Target, a ubiquitin-related modifier 1 homolog from Entamoeba: MVVKIELSGGLEYDAKTTHFEIEIGNIKTMRDVIHKIKEIQTGLAPIFTEESVIPGIIVLINDADWELVGMLDSEVHDGDVISLISSIHGG
Starting design, an antibody Fv with a heavy and a light variable domain: VH: EVQLVESGPALVKPTQTLTLTCSFSGFSLSTDGLRVSWIRQPPGKALEWLALILVIDGKDYITYSSSLKTRLTISKDTSKSQVVLTMTNMDPVDTATYYCARISADEETLSYAMDLWGRGTLVTVSS VL: QPVLTQPPSASGTPGQRVTISCSGSSSNFGDYNISWYQQVPGTAPKLLIYGNDIRHSGVPDRFSGSKSATSASLAISGLQSEDEADYYCAAYKASSLIPAVFGGGTKLTVL

Computed backbone of the complex, before any changes:
């Protein structure tokens, strides 16, 4: 049982990969996923705040903005794709 | 200079599919962080947002108005410098001026706004 | 997303100061930055204010914006006849793919 993490917009350099996977054991919510991301990918830890993400970071769960499905309290399921995107690019 | 111009039919019959094109000049559609939105305005009424496309690392991220999601498709054609909106099953209540707009960010303030608008194209839906 | 409420109309005489309000209906309104657009009838909207209080390039300094936790305001001092237009507030935040939300608009009449 796996949740897939995809990185874009420069975050792939902080994590030194474009993607990675998290095993679902007792993981039930996006809060649990973020705790696991911080353990596995310390380079990504600075993008997360206590209740959300820093400005300019977009979080998608299966291509839907996580604000639509409950942010930290969003349920996660086997095969879910979480996209972390840095969206701040100067014009 | 950067410009946006909407084009499409002025008249559409009910049930037909509308196709609108937003043509860019002076700007690349492959630019990271590009945000383009479609907005409409029925005559004498308020602005209504329809769709957004965001480009990051050459990938398109798309969202639609929840009430119109099943009728809308947005795409980009980088070779033609165009963003295209299609809207199926048109109805007389969809008569409106349709705009495309660029959303730009000020990275120091992390503030976004529609800083560049096309002039709009009126679409009338009538038998 | 917040629902943005504007008065449907406002009015003033030349030289006066007018304020147009934009009230948010959501507890997270404070997370959003407010922008303001002017639309002269028959033309496309144009940006006046972004980031709650920052004037867009070329906008006269008699236009100003402000924001609190639950509402935002556009103020126009030294009102001029060419200021007669529709004014829209919109909300957006950088950490969201959710698109801008527009208020219902305020028709400003210069008497």

Every binding effect described here is a computer prediction; none has been measured at the bench. Numbering simply runs along each chain as shown.

The site on the target has a greasy centre and a charged edge. Ile57, Ile58, Leu60 and Ile85 lie on strands alongside Ser8 and Ser86, and loops add Pro55, Ile88 and several small residues. Acidic residues sit around this patch: Glu12 and Glu67 on helices, Asp63 and Asp65 in loops.

In the starting model, heavy-chain Ile56 and Tyr61 cover Ser8 and Ile85, while heavy-chain Leu110 and Tyr112 rest on Ile88. The light chain takes the acidic side, with Lys93 forming a salt bridge to the target's Glu67, and Leu97 and Ile98 lying close by. Each design below makes one or more changes to the incumbent, the best design so far.

## Trial 1: light-chain Leu97 to Ile

This change sits in CDR-L3, and the design comes out level with the incumbent in the prediction, so the incumbent stays. Leu97 lies against the target's Leu60, and its backbone hydrogen-bonds to Asp65. Ile97 keeps both contacts and also reaches Ile58 and the side of Asp65. The two side chains are equally greasy and similar in size, which probably explains why so little shifts.

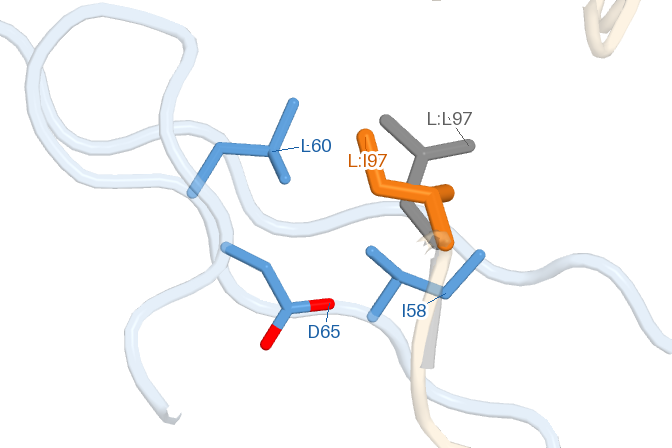
Light-chain Leu97 to Ile, with the old side chain in gray, the new one in orange and the target's Ile58, Leu60 and Asp65 in blue. The close-ups each come from a single predicted structure, whose polar contacts are dashed; the text follows the consensus of the predictions, so the two can differ.

## Trial 2: light-chain Ile98 to Ala

One residue along CDR-L3, this change also leaves the design about even with the incumbent in silico, and it is not carried forward. Ile98 touches the target's Asp65, Glu67 and Leu68. The much smaller Ala98 keeps Glu67 and Leu68 but lets go of Asp65, which neighbouring light-chain Leu97 now touches. That replacement contact may offset the lost bulk.

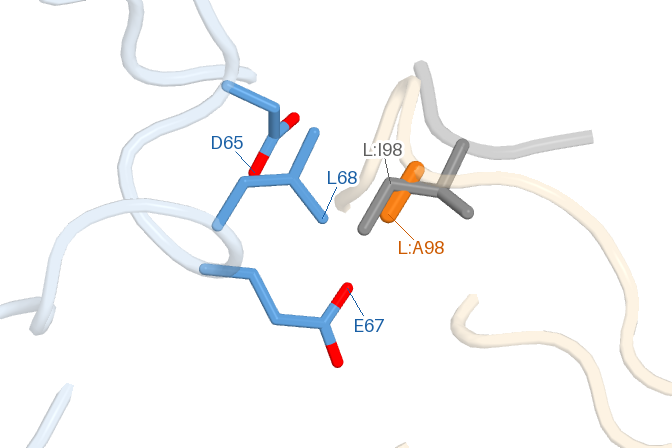
Light-chain Ile98 to Ala, with the target's Asp65, Glu67 and Leu68.

## Trial 3: light-chain Leu97 to Glu

Back at position 97, this design falls far behind the incumbent in the prediction and is dropped. Leu97 offers a greasy surface to the target's Leu60, close to Asp65. For Glu97 the model gives no placement worth trusting, so there are no new contacts to read. The likely problem is charge: a negative side chain replaces a greasy one beside an acidic target residue.

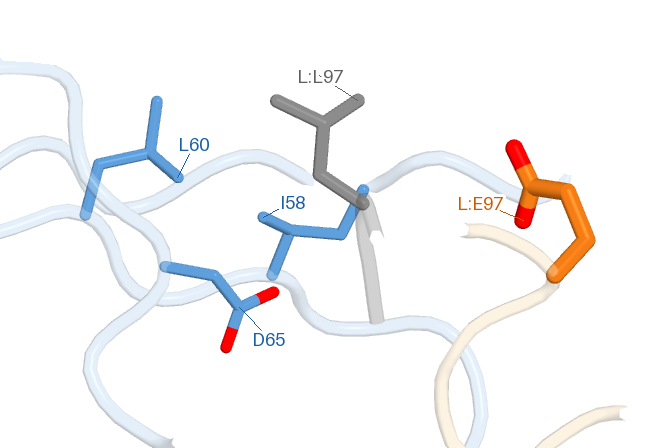
Light-chain Leu97 to Glu, laid onto the earlier design's pose, with the target's Ile58, Leu60 and Asp65.

## Trial 4: heavy-chain Ile56 to Phe, heavy-chain Glu107 to Asp, light-chain Ser96 to Asp

With these three changes together, the design underperforms the incumbent by a wide margin in silico, and the incumbent stays. Heavy-chain Ile56, in CDR-H2, sits against the target's Ser8, Ile85 and Ser87. Heavy-chain Glu107, in CDR-H3, only grazes Ile88 and His89. Light-chain Ser96, in CDR-L3, hydrogen-bonds to Asp65. None of the replacements is placed reliably. A larger ring at 56 or a negative charge facing Asp65 could each do harm, but this trial can't separate them.

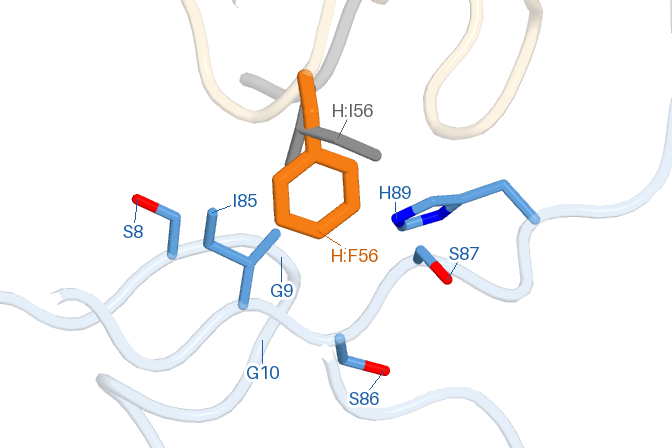
Heavy-chain Ile56 to Phe, laid onto the earlier design's pose, with the target's Ser8, Gly9, Gly10, Ile85, Ser86, Ser87 and His89.

## Trial 5: heavy-chain Asp32 to Thr

This CDR-H1 change makes no real difference in the prediction, and the incumbent is kept. Asp32 has only a glancing touch on the target's His89 and Gly90, and Thr32 has the same. Losing the negative charge seems to matter little, presumably because the residue sits at the fringe of the interface.

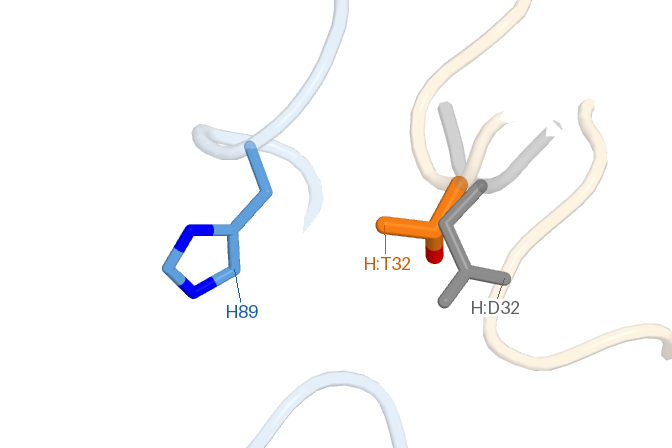
Heavy-chain Asp32 to Thr, with the target's His89.

## Trial 6: heavy-chain Tyr61 to Met

Here the design comes out behind the incumbent in the prediction, so the change is not kept. Tyr61, in CDR-H2, does two jobs: it hydrogen-bonds to the target's Ser8 and lies against Leu60 and Ile85. Met61 has no dependable placement in the model. Met is greasy enough for the two target side chains but lacks tyrosine's hydroxyl, so the loss of the polar contact with Ser8 is a reasonable suspect.

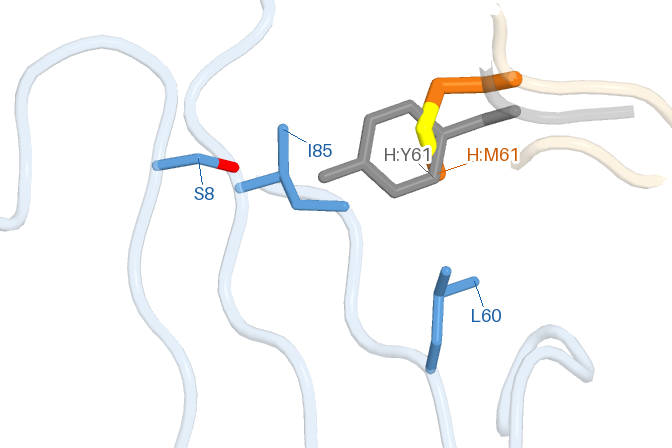
Heavy-chain Tyr61 to Met, with the target's Ser8, Leu60 and Ile85.

## Trial 7: light-chain Ile98 to Leu

This design outperforms the incumbent in silico and becomes the new incumbent. In CDR-L3, Leu98 touches the same three target residues as Ile98 did: Asp65, Glu67 and Leu68. Elsewhere, light-chain Ser95 gains a hydrogen bond to the backbone of the target's Gly56, while heavy-chain Tyr112 loses its contact with Ile88. Leu and Ile are equally greasy and differ only in shape, so a better fit is plausible, though the contact list doesn't prove it.

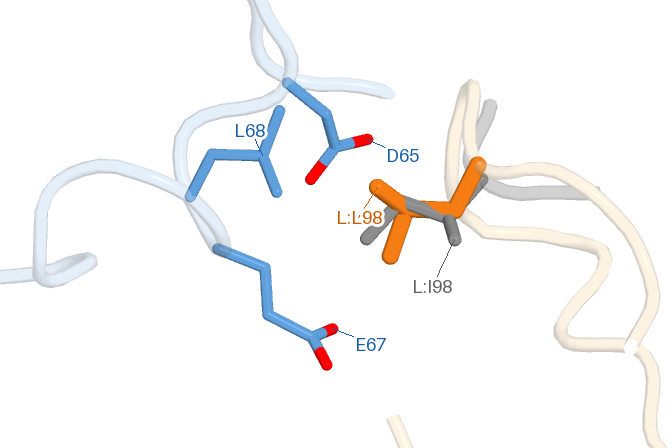
Light-chain Ile98 to Leu, with the target's Asp65, Glu67 and Leu68.

## Trial 8: light-chain Asp53 to Ser

In CDR-L2, this change leaves the design on par with the incumbent in the prediction, and the incumbent stays. Neither Asp53 nor Ser53 makes a lasting contact with the target. With nothing at the interface to gain or lose, a flat result is what one would expect.

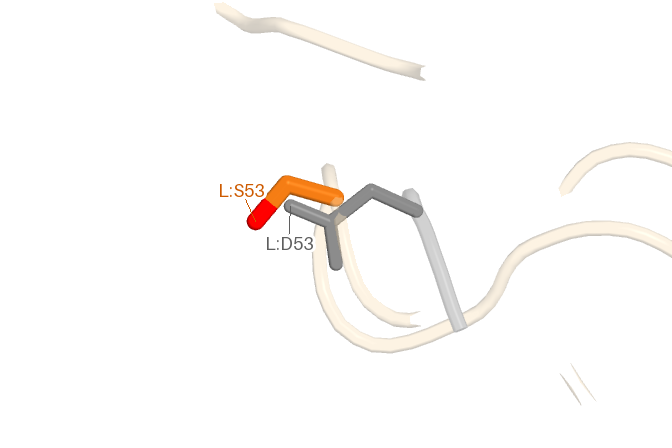
Light-chain Asp53 to Ser, with no target residue close enough to be drawn.

## Trial 9: light-chain Leu98 to Val

Starting from the Leu98 incumbent, this design comes out behind in silico, so Leu98 stays. Val98 still meets the target's Asp65, Glu67 and Leu68, so the list of contacts doesn't account for the drop. Val is one carbon shorter than Leu, and it may simply fill the space less well.

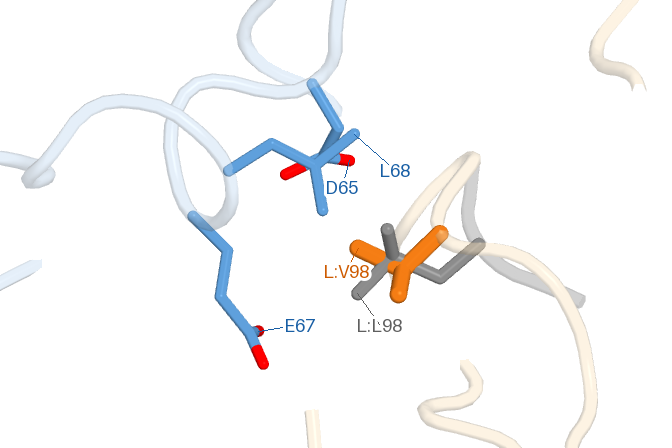
Light-chain Leu98 to Val, with the target's Asp65, Glu67 and Leu68.

## Trial 10: light-chain Ala94 to Phe

This CDR-L3 design comes out ahead in the prediction and takes over as the incumbent. Ala94 only brushes the target's Ile58 and Ser87, whereas Phe94 lies against Ile88. Nearby contacts shift too. Heavy-chain Glu107 now touches Ile88, light-chain Lys93 rests along Glu67 and light-chain Ser95 sits against Gly56, while heavy-chain Leu110 gives up Ile88. The likely gain is a large aromatic surface against a greasy target residue.

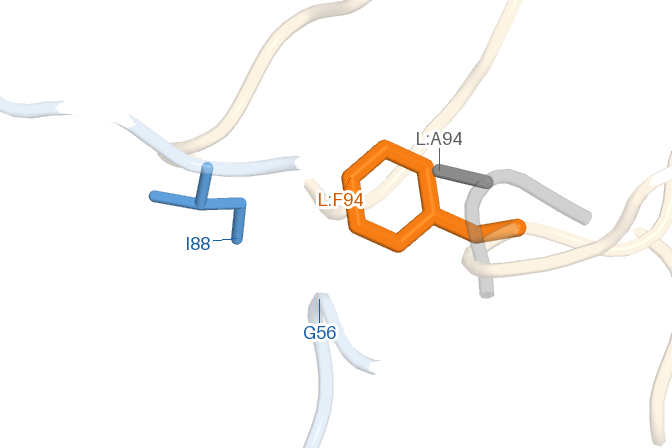
Light-chain Ala94 to Phe, with the target's Gly56 and Ile88.

## Trial 11: light-chain Tyr32 to Glu

In CDR-L1, this change puts the design behind the incumbent in silico, and it is discarded. Tyr32 hydrogen-bonds to the target's Glu67. Glu32 makes no lasting contact, and the hydrogen bond from light-chain Asn28 to Glu67 disappears as well. Two negative charges repel, which probably explains why Glu suits this spot so poorly.

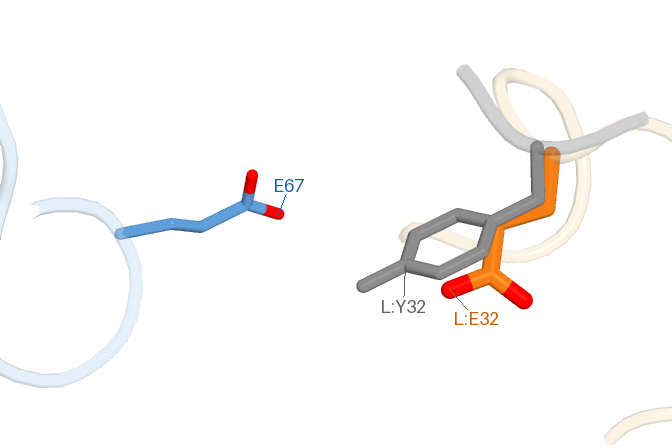
Light-chain Tyr32 to Glu, with the target's Glu67.

## Trial 12: heavy-chain Ile56 to Ala

This single change in CDR-H2 drops the design far behind the incumbent in the prediction, so Ile56 remains. In the current incumbent, Ile56 sits against the target's Ile85 and Ser87. Ala56 merely grazes Ile85. Most of the greasy side chain is gone, and the lost contact is the natural explanation.

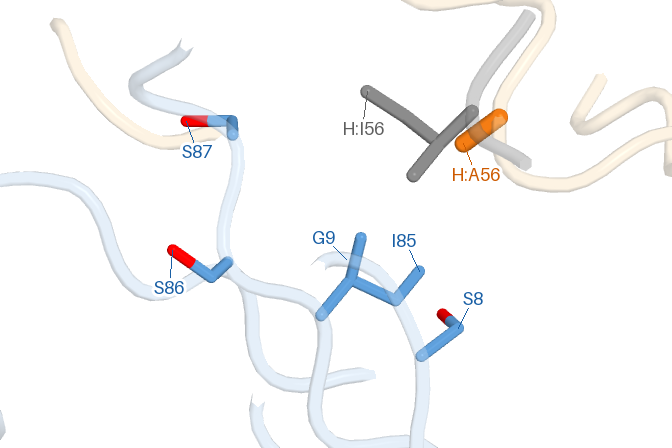
Heavy-chain Ile56 to Ala, with the target's Ser8, Gly9, Ile85, Ser86 and Ser87.

## Trial 13: heavy-chain Asp57 to Gly

Next door in CDR-H2, this change gives a design that neither gains nor loses noticeably in silico, and the incumbent stays. Asp57 hydrogen-bonds to the backbone of the target's Gly9 but also sits near Glu12, which carries the same charge. Gly57 has no lasting contact. Losing a helpful bond and an unfavourable charge pairing together may roughly cancel out.

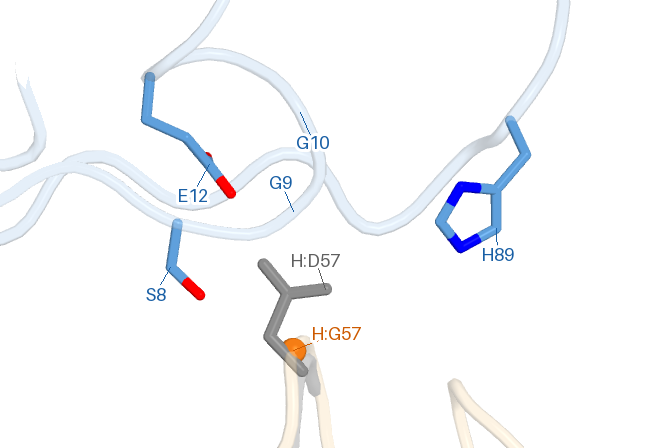
Heavy-chain Asp57 to Gly, with the target's Ser8, Gly9, Gly10, Glu12 and His89.

## Trial 14: heavy-chain Gly33 to Tyr, heavy-chain Ile56 to Val, light-chain Tyr92 to Ser

Together, these three changes outperform the incumbent in silico, and the design becomes the new incumbent. In CDR-H1, Gly33 has no lasting contact, while Tyr33 lies against the target's Ser87 and His89. In CDR-H2, Val56 keeps Ile85 but loses Ser87. Position 92, in CDR-L3, is away from the target before and after, and light-chain Phe94 now also touches Pro55. The new aromatic contact at 33 is the most visible addition, but the trial doesn't show which change is responsible.

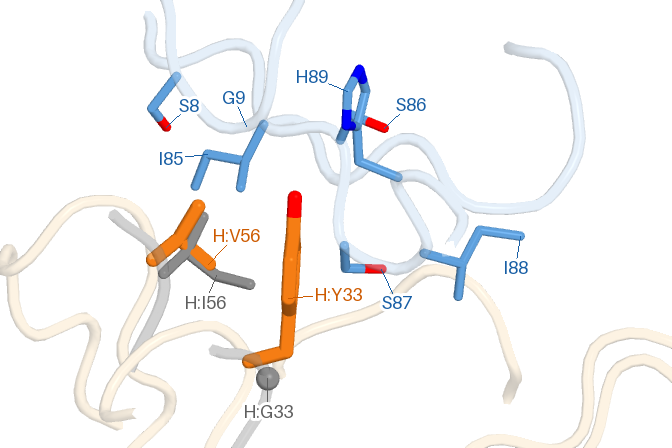
Heavy-chain Ile56 to Val and Gly33 to Tyr, with the target's Ser8, Gly9, Ile85, Ser86, Ser87, Ile88 and His89.

## Trial 15: heavy-chain Tyr61 to Leu

A second greasy replacement at this CDR-H2 position comes out behind in the prediction, and Tyr61 stays. Leu61 still touches the target's Ile85 but loses both Leu60 and the hydrogen bond to Ser8. Heavy-chain Glu107 picks up a hydrogen bond to the backbone of His89, apparently not enough to compensate. As with Met, the missing hydroxyl is a likely reason.

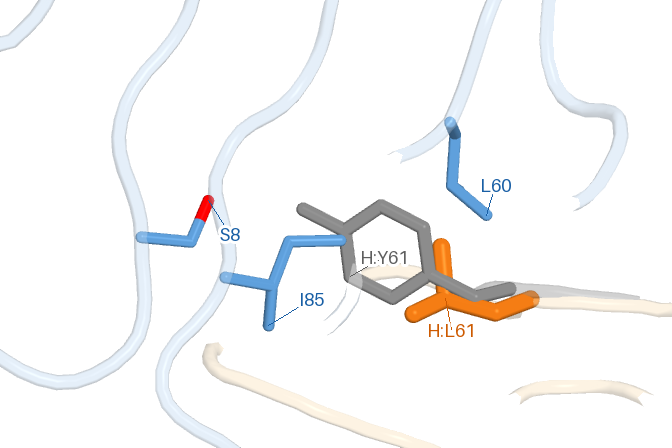
Heavy-chain Tyr61 to Leu, with the target's Ser8, Leu60 and Ile85.

## Trial 16: heavy-chain Tyr33 to Trp, heavy-chain Arg35 to Ile, heavy-chain Leu110 to Trp

This triple change lands far behind the incumbent in silico and is rejected. Trp33 still touches the target's Ser87 and His89, and Trp110 still meets Pro55. Arg35, which only skims Ile58, becomes an Ile with no lasting contact. Several contacts appear elsewhere, but light-chain Lys93 no longer rests along Glu67. The contacts don't explain so large a drop, and the three changes can't be told apart.

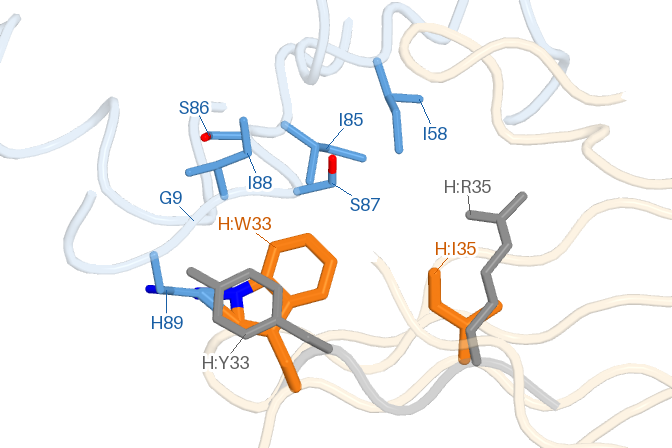
Heavy-chain Tyr33 to Trp and Arg35 to Ile, with the target's Gly9, Ile58, Ile85, Ser86, Ser87, Ile88 and His89.

## Where it ends up

The best design overall is the one from Trial 14, predicted to be far ahead of the start. It carries heavy-chain Tyr33 and Val56, and light-chain Ser92, Phe94 and Leu98.

Final design: VH: EVQLVESGPALVKPTQTLTLTCSFSGFSLSTDYLRVSWIRQPPGKALEWLALILVVDGKDYITYSSSLKTRLTISKDTSKSQVVLTMTNMDPVDTATYYCARISADEETLSYAMDLWGRGTLVTVSS VL: QPVLTQPPSASGTPGQRVTISCSGSSSNFGDYNISWYQQVPGTAPKLLIYGNDIRHSGVPDRFSGSKSATSASLAISGLQSEDEADYYCAASKFSSLLPAVFGGGTKLTVL

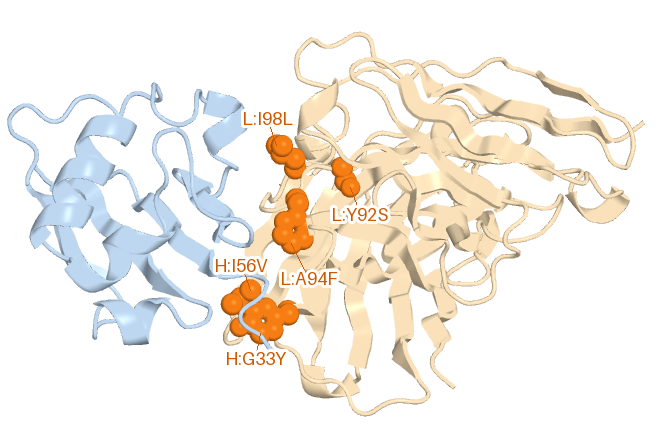
The whole final complex, with the target in pale blue, the binder in pale orange and the side chains that differ from the start as orange spheres.

## What this target wants from a binder

The predictions favor a mid-sized greasy side chain at heavy-chain 56, against the target's Ile85. Ile and Val both appear in leading designs, Ala is far too small, and Phe is doubtful because it was only tried alongside other changes. Heavy-chain 61 should stay Tyr, which pairs a greasy face with a hydrogen bond to Ser8; Met and Leu both fall behind. Tyr at heavy-chain 33 looks promising, though it arrived with two other changes.

On the light chain, position 94 favors Phe over Ala, near Ile88 and Pro55. Position 98 favors Leu over Ile and Val. Position 97 accepts Leu or Ile but not Glu.

Near the target's Asp65 and Glu67, avoid adding negative charge: Glu at light-chain 32 or 97 is predicted to hurt. Light-chain Lys93, with its positive charge, suits Glu67 on paper, though it was never varied. Heavy-chain 32 and 57 and light-chain 53 tolerate the single changes tried, so they look like freer positions.